Student: The target is a cupin domain-containing protein from Pseudomonas: MSIGQVESLDIVHVADHGIPNEEHIAIFVEQNCNLADFLLIIGLTGLEGQTTPVKDHMLWFGYEHVNEGDWIIVYTAAGSTRIQPAPDELKAPPGARVISIHWGKDHTIFQNRSLAPMIVEIGAIGLSAPPEPKFQGVSQKEKQPRLF

The starting nanobody, numbered sequentially along its chain, is: QVQLQESGGGTVQPGGSLKLSCSAAPEISFRIASMGWFRQAPGQEREFVAGIRMIKGRTYYADSVKGRFTISRDNAMNAVYLQMNSVKAEDTAVYYCAAVSPYVVVKYPEGYDYWGQGTQVTVSS

This is the structural model for those sequences.
Amino acid sequence: MSIGQVESLDIVHVADHGIPNEEHIAIFVEQNCNLADFLLIIGLTGLEGQTTPVKDHMLWFGYEHVNEGDWIIVYTAAGSTRIQPAPDELKAPPGARVISIHWGKDHTIFQNRSLAPMIVEIGAIGLSAPPEPKFQGVSQKEKQPRLF
Amino acid sequence: QVQLQESGGGTVQPGGSLKLSCSAAPEISFRIASMGWFRQAPGQEREFVAGIRMIKGRTYYADSVKGRFTISRDNAMNAVYLQMNSVKAEDTAVYYCAAVSPYVVVKYPEGYDYWGQGTQVTVSS
């Protein structure tokens, strides 16, 4: 199975890169979808054009149904989610919205021109239970060695 | 002057084929993000036929033409083509090319900034 292209959301550009509180990622909604099915991450582009995810930079959008013609504006800084009607200048169909979301970072990211946002569509999730409390009644002598 | 130039219209028999072309004038020097074809028959509303995102190449079709029409692009020429196969009498209309710089909903005609003059396609036996 090959990894397909994300079709429902399109990253159009990064704007105001490196400008505090203004830096944002503009995402256009191409098809109706729920944002809960997606993650936004940051990739580092190497000299050969390869892109590798950067650790500790992940945003889950939360639950929000979005429609074709909506815009999602992701500010890298902290702030509150806002949903507003699309302004007339966007020439959107009736009912289209601009959804502003805040990643909550304490500094700007994209002044580094090797970094780019990436959208990942979730195909499957594996879960495990949280670990048991560490309080145990057994001795260290009986503890099994961990393989990892 | 003329910002989009259509060509290729004419008369074709049912089941036949026709290729429409549309090129953007050099004066539109900024990058066009989307181009599309719309059509209008007498007494009807203008309807979406096909569209394409110029950079990424993603295509869009009205249900009535899926499998029969193919849109393609030539980014070097800022041009798009509409290959019309297996044409039907209901395809008779004036076909308009449209283009826009920013992202809009491809099927939404009110989002487009540039329009051609139109080219007549007539399907007759």

Where do they meet?

Tutor: All structures and outcomes here come from computation, not experiment. The site spans strands and loops. In the binder's CDR2, Arg53 and Tyr60 engage target Glu30, Lys56 pairs with Asp10, and Arg58 meets Glu7. In CDR3, Tyr103 hydrogen-bonds to target Asp10 and rests against Val12, Phe28 and Trp71. Binder Val105 and Tyr108 lie around target Pro93, and binder Asp113 pairs with target Lys91.

Student: The first trial puts alanine in place of Tyr60, proline in place of Tyr103, threonine in place of Tyr112 and glutamate in place of Asp113. What happens?

Tutor: It is a far poorer predicted binder, with no reliable pose. The hydroxyls that bonded to target Glu30 and Asp10 are gone, a plausible cause, though no swap is isolated.

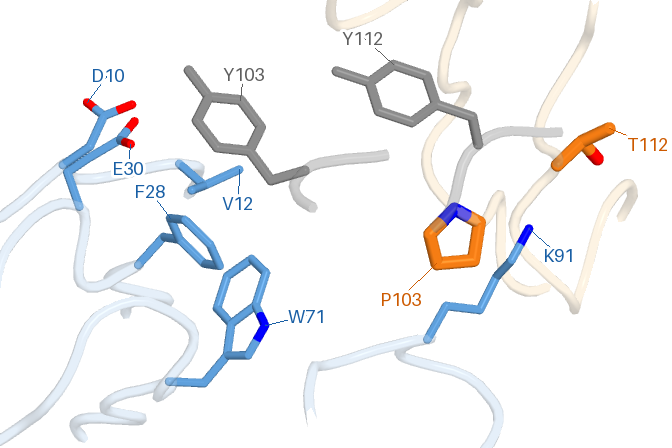
Proline in place of Tyr103 and threonine in place of Tyr112, overlaid on the earlier pose near target Asp10, Trp71 and Lys91, with old side chains gray, new ones orange and target residues blue. Throughout, dashed lines are the polar contacts of just the one model drawn; the discussion ignores those that don't recur across predictions.

Student: What about valine in place of Tyr103, arginine in place of Tyr108, alanine in place of Gly111 and leucine in place of Tyr112?

Tutor: A far poorer predicted binder, again without a dependable placement. Valine cannot bond to target Asp10, and arginine replaces a ring that lay along target Ala92, Pro93 and Pro94.

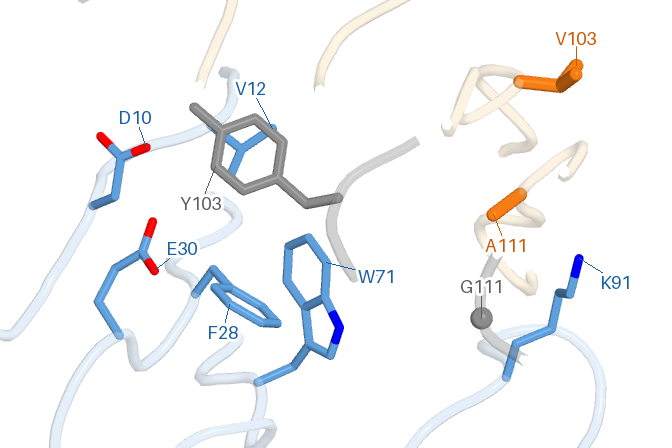
Valine in place of Tyr103 and alanine in place of Gly111, overlaid on the earlier pose near target Asp10, Phe28 and Lys91.

Student: Lysine in place of Tyr60, isoleucine in place of Tyr108, glutamine in place of Gly111 and tyrosine in place of Asp113?

Tutor: That gives a much poorer predicted binder whose pose is uncertain. Losing the charge opposite target Lys91, or the ring against the prolines, could contribute.

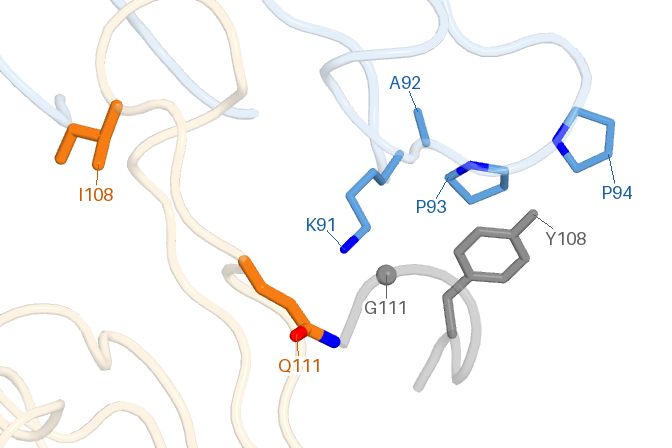
Isoleucine in place of Tyr108 and glutamine in place of Gly111, overlaid on the earlier pose beside target Lys91 to Pro94.

Student: Phenylalanine in place of Tyr103 and tryptophan in place of Tyr108?

Tutor: It too is a far poorer predicted binder, with no settled pose. Both stay aromatic, but phenylalanine lacks the hydroxyl for target Asp10, and tryptophan may fit the prolines badly.

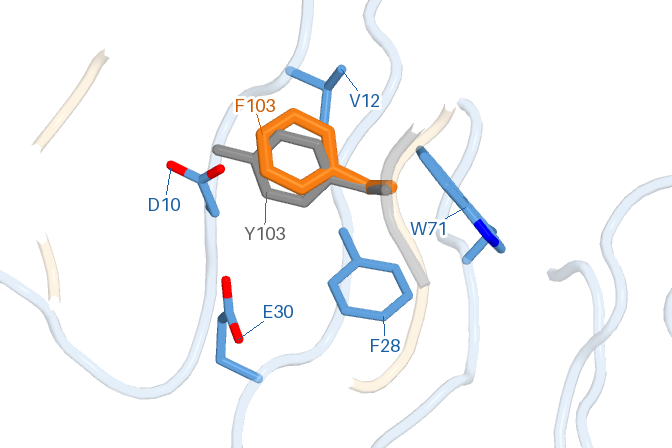
Phenylalanine in place of Tyr103, near target Asp10, Val12, Phe28 and Trp71.

Student: Alanine in place of both Val100 and Gly111?

Tutor: This is a better predicted binder and becomes the current lead. Contacts don't explain it: CDR3 position 100 has no steady partner, and 111 grazes target Lys91 before and after.

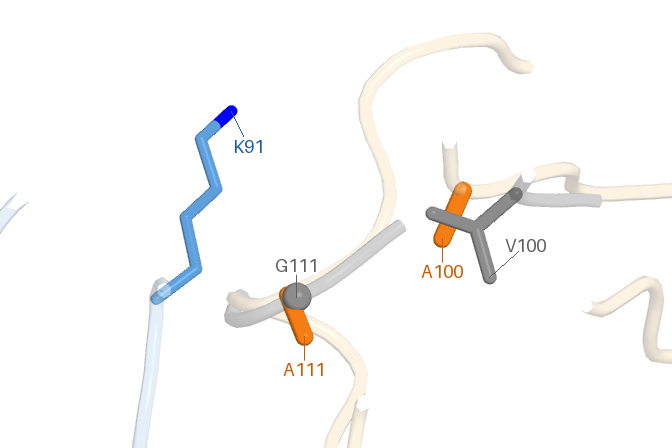
Alanine in place of Gly111 and Val100, with target Lys91.

Student: On that lead, lysine in place of Arg53 and aspartate in place of Lys107?

Tutor: The result is a poorer predicted binder. Lysine keeps the salt bridge to target Glu30, but CDR3 position 107 trades its bridge with target Glu68 for a nearby like charge. Binder Tyr103 also loses its bond to target Asp10.

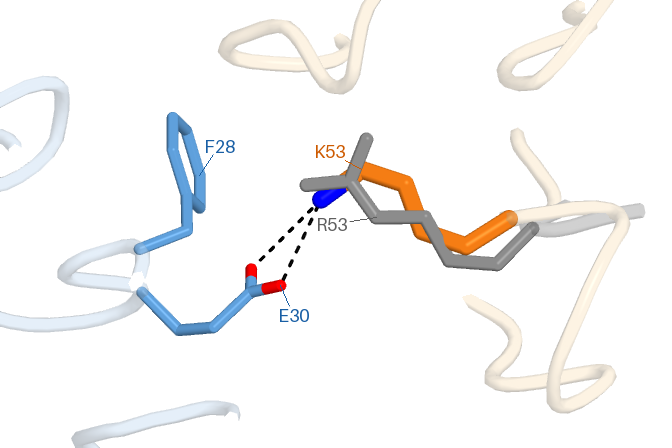
Lysine in place of Arg53, near target Phe28 and Glu30.

Student: Phenylalanine in place of Tyr103 and serine in place of Ala111?

Tutor: It is a far poorer predicted binder. Serine gains a hydrogen bond to target Lys91's backbone. Phenylalanine still covers target Val12, Phe28 and Trp71 but cannot bond to Asp10, suggesting that the hydroxyl matters.

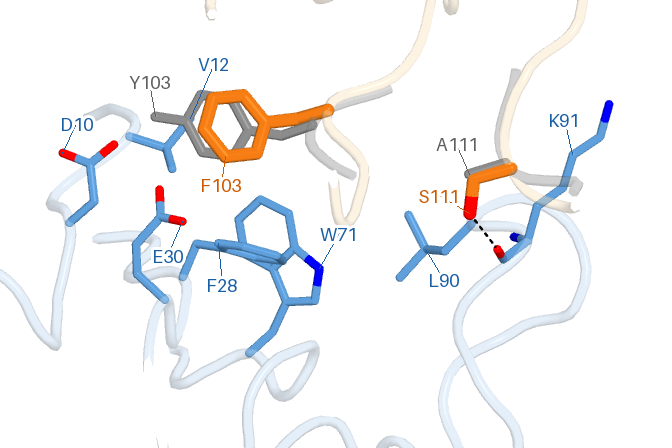
Phenylalanine in place of Tyr103 and serine in place of Ala111, near target Asp10, Phe28 and Lys91.

Student: Leucine in place of Tyr103 and arginine in place of Tyr108?

Tutor: A much poorer predicted binder results, with no trustworthy pose. Leucine is hydrophobic but offers target Asp10 no hydrogen bond, and flexible, charged arginine may cover target Ala92 and Pro93 less well than a ring.

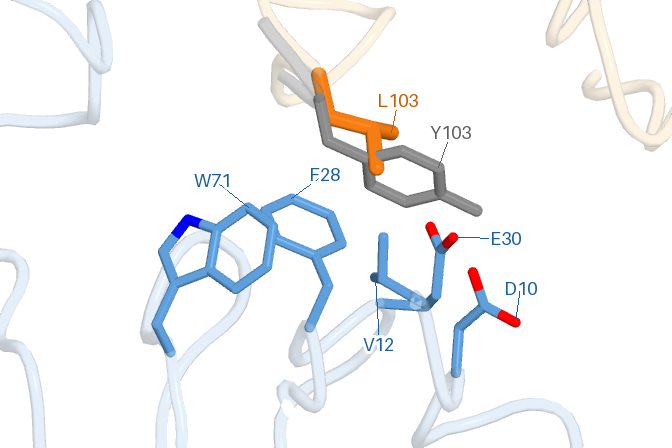
Leucine in place of Tyr103, near target Asp10, Val12, Phe28 and Trp71.

Student: Lysine in place of Arg53, serine in place of Pro102, valine in place of Tyr108 and glutamine in place of Asp113?

Tutor: This one is a far poorer predicted binder and cannot be placed reliably. Valine offers target Pro93 less surface, and neutral glutamine cannot form the salt bridge with target Lys91. Either might matter.

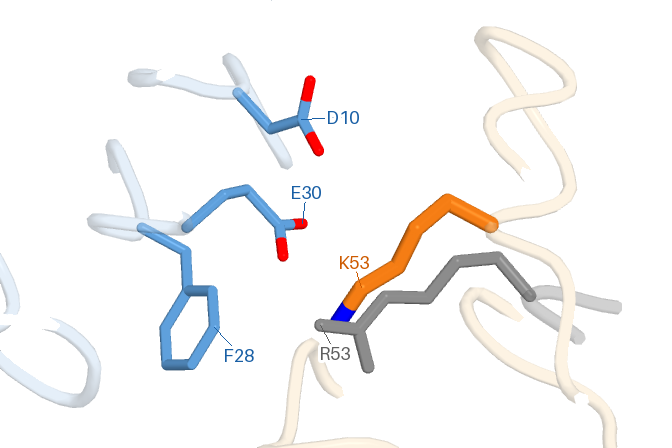
Lysine in place of Arg53, near target Asp10, Phe28 and Glu30.

Student: Alanine in place of Ser29, serine in place of both Phe30 and Ala33, and isoleucine in place of Val104?

Tutor: Together they make a better predicted binder, now the current lead. The CDR1 positions have no steady target contact either way. In CDR3, the larger isoleucine brushes target Lys91 as well as Phe28 and Leu90, too little to assign it the credit.

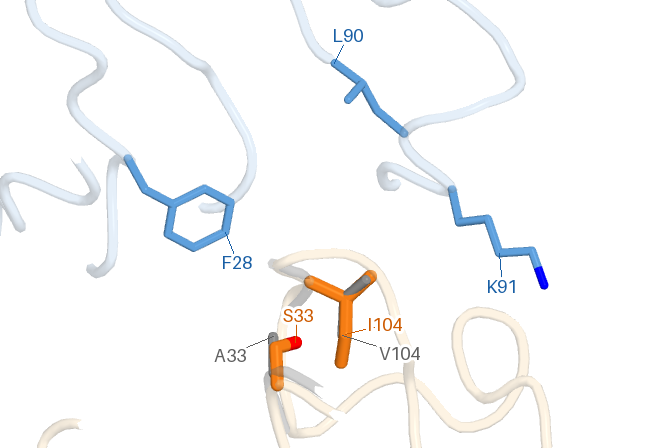
Isoleucine in place of Val104 and serine in place of Ala33, with target Phe28, Leu90 and Lys91.

Student: Valine in place of Tyr103, aspartate in place of Ile104, proline in place of Ala111 and tyrosine in place of Asp113?

Tutor: That is a far poorer predicted binder, its position unresolved. The groups that bonded to target Asp10 and Lys91 disappear, and aspartate brings charge to a position bordering hydrophobic target Phe28 and Leu90.

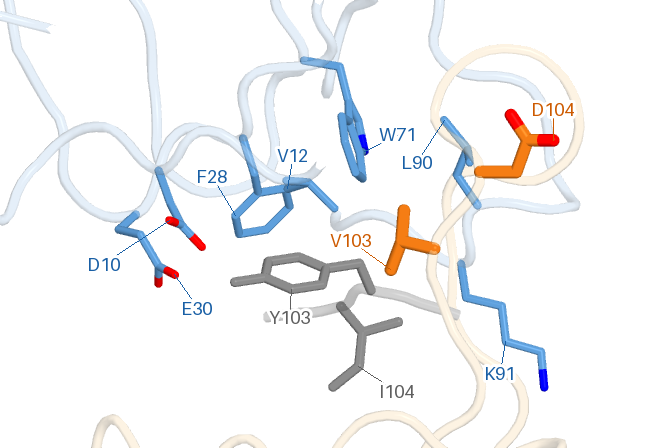
Valine in place of Tyr103 and aspartate in place of Ile104, overlaid on the earlier pose near target Asp10, Phe28 and Leu90.

Student: Lysine in place of Arg58 and valine in place of Tyr103?

Tutor: The pair yields a poorer predicted binder. Lysine keeps the bond to target Glu7's backbone and adds a salt bridge there, but stops touching Glu30. Valine retains the hydrophobic contacts while losing the bond to target Asp10, again a likely cost.

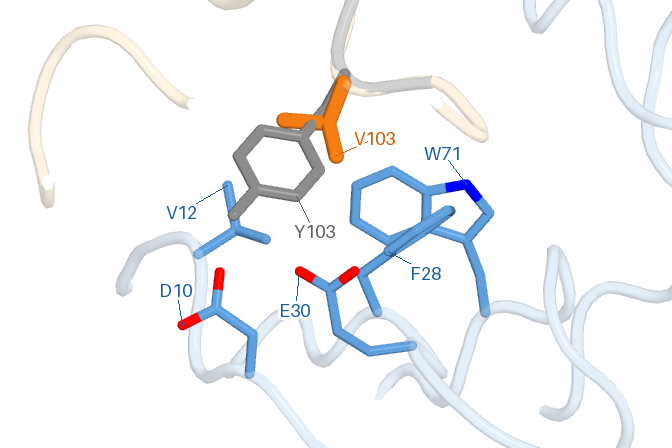
Valine in place of Tyr103, near target Asp10, Val12, Phe28 and Trp71.

Student: Arginine in place of Ile55 and asparagine in place of Pro102?

Tutor: It is a comparable predicted binder, so the current lead stays. CDR2 position 55 has no steady contact either way. Asparagine bonds to target Glu89's backbone, which proline cannot do, and binder Lys56 settles against target Asp10, without net benefit.

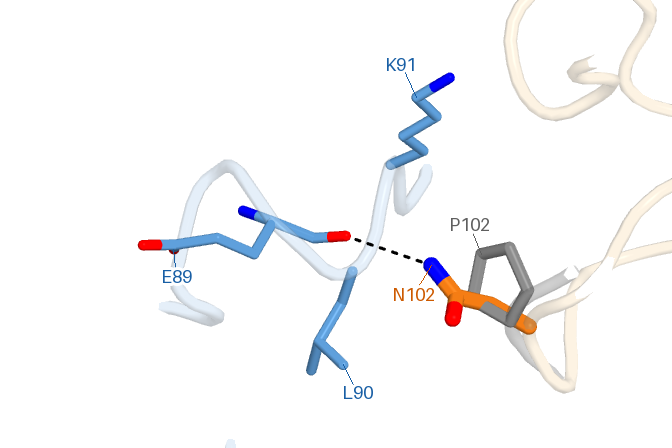
Asparagine in place of Pro102, near target Glu89, Leu90 and Lys91.

Student: Asparagine in place of Pro102 with aspartate in place of Lys107?

Tutor: Again, an essentially unchanged predicted binder. The same new contacts appear, and aspartate sits near target Glu68. Lys107 only skims that residue in the current lead, which may explain why reversing its charge is tolerated here.

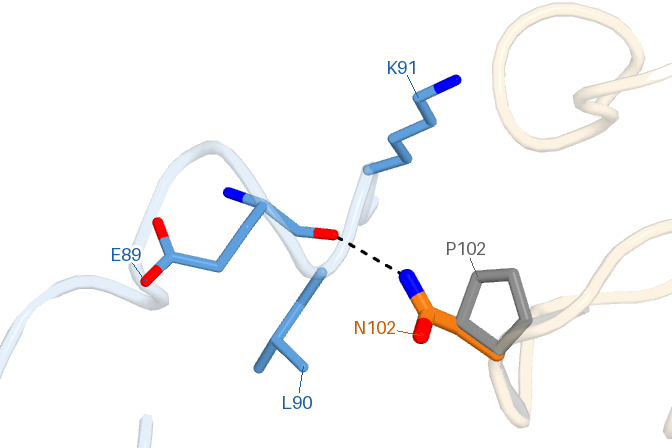
Asparagine in place of Pro102, beside target Glu89 to Lys91.

Student: Glycine in place of Pro102 and isoleucine in place of Pro109?

Tutor: This is a better predicted binder and becomes the current lead. Neither new residue steadily touches the target. Binder Lys56 settles against target Asp10, but it also does so in the unchanged variants. Removing the prolines may relax CDR3, though that is an inference.

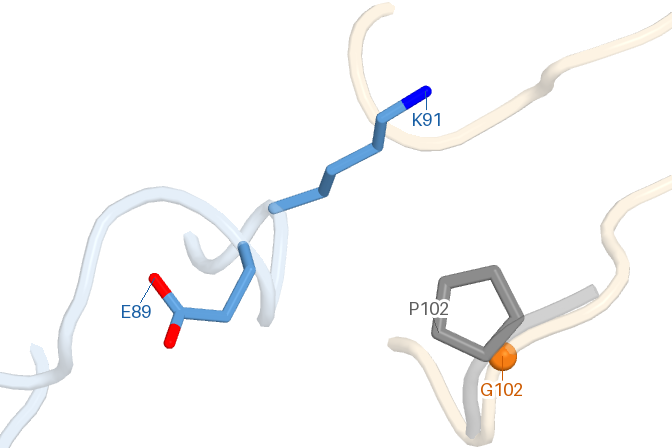
Glycine in place of Pro102, with target Glu89 and Lys91.

Student: Which design is best overall?

Tutor: That last one, a far better predicted binder than the start, with a confidently modelled interface. It carries Ala29, Ser30, Ser33, Ala100, Gly102, Ile104, Ile109 and Ala111: QVQLQESGGGTVQPGGSLKLSCSAAPEIASRISSMGWFRQAPGQEREFVAGIRMIKGRTYYADSVKGRFTISRDNAMNAVYLQMNSVKAEDTAVYYCAAASGYIVVKYIEAYDYWGQGTQVTVSS

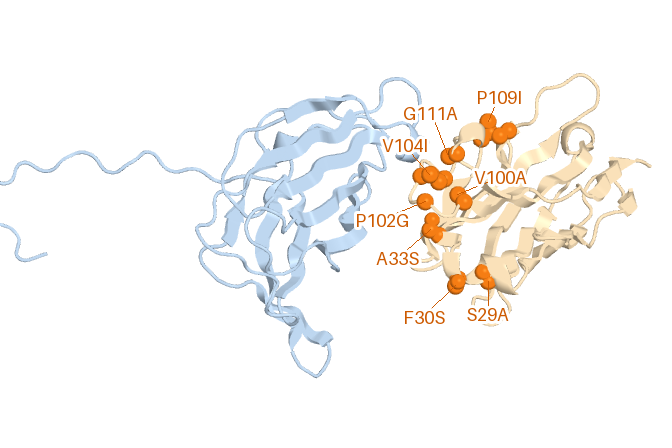
The final complex, with the target pale blue, the binder pale orange and changed side chains as orange spheres.

Student: So what does this target want?

Tutor: The predictions favor tyrosine at binder position 103, its ring against target Val12, Phe28 and Trp71 and its hydroxyl on Asp10. They favor positive side chains at binder 53, 56 and 58, facing target Glu30, Asp10 and Glu7, with Tyr60 also bonding to Glu30. Binder Val105 and Tyr108 supply nonpolar surface around target Pro93, and Asp113 supplies negative charge for target Lys91.

Avoid replacing binder Tyr60, Tyr103, Tyr108 or Asp113: every variant doing so is a poorer predicted binder, although those swaps always come with others. An extra hydrogen bond is no guarantee of improvement. The predicted gains come from CDR1 and CDR3 positions with little or no target contact, leaving the main contacting residues intact.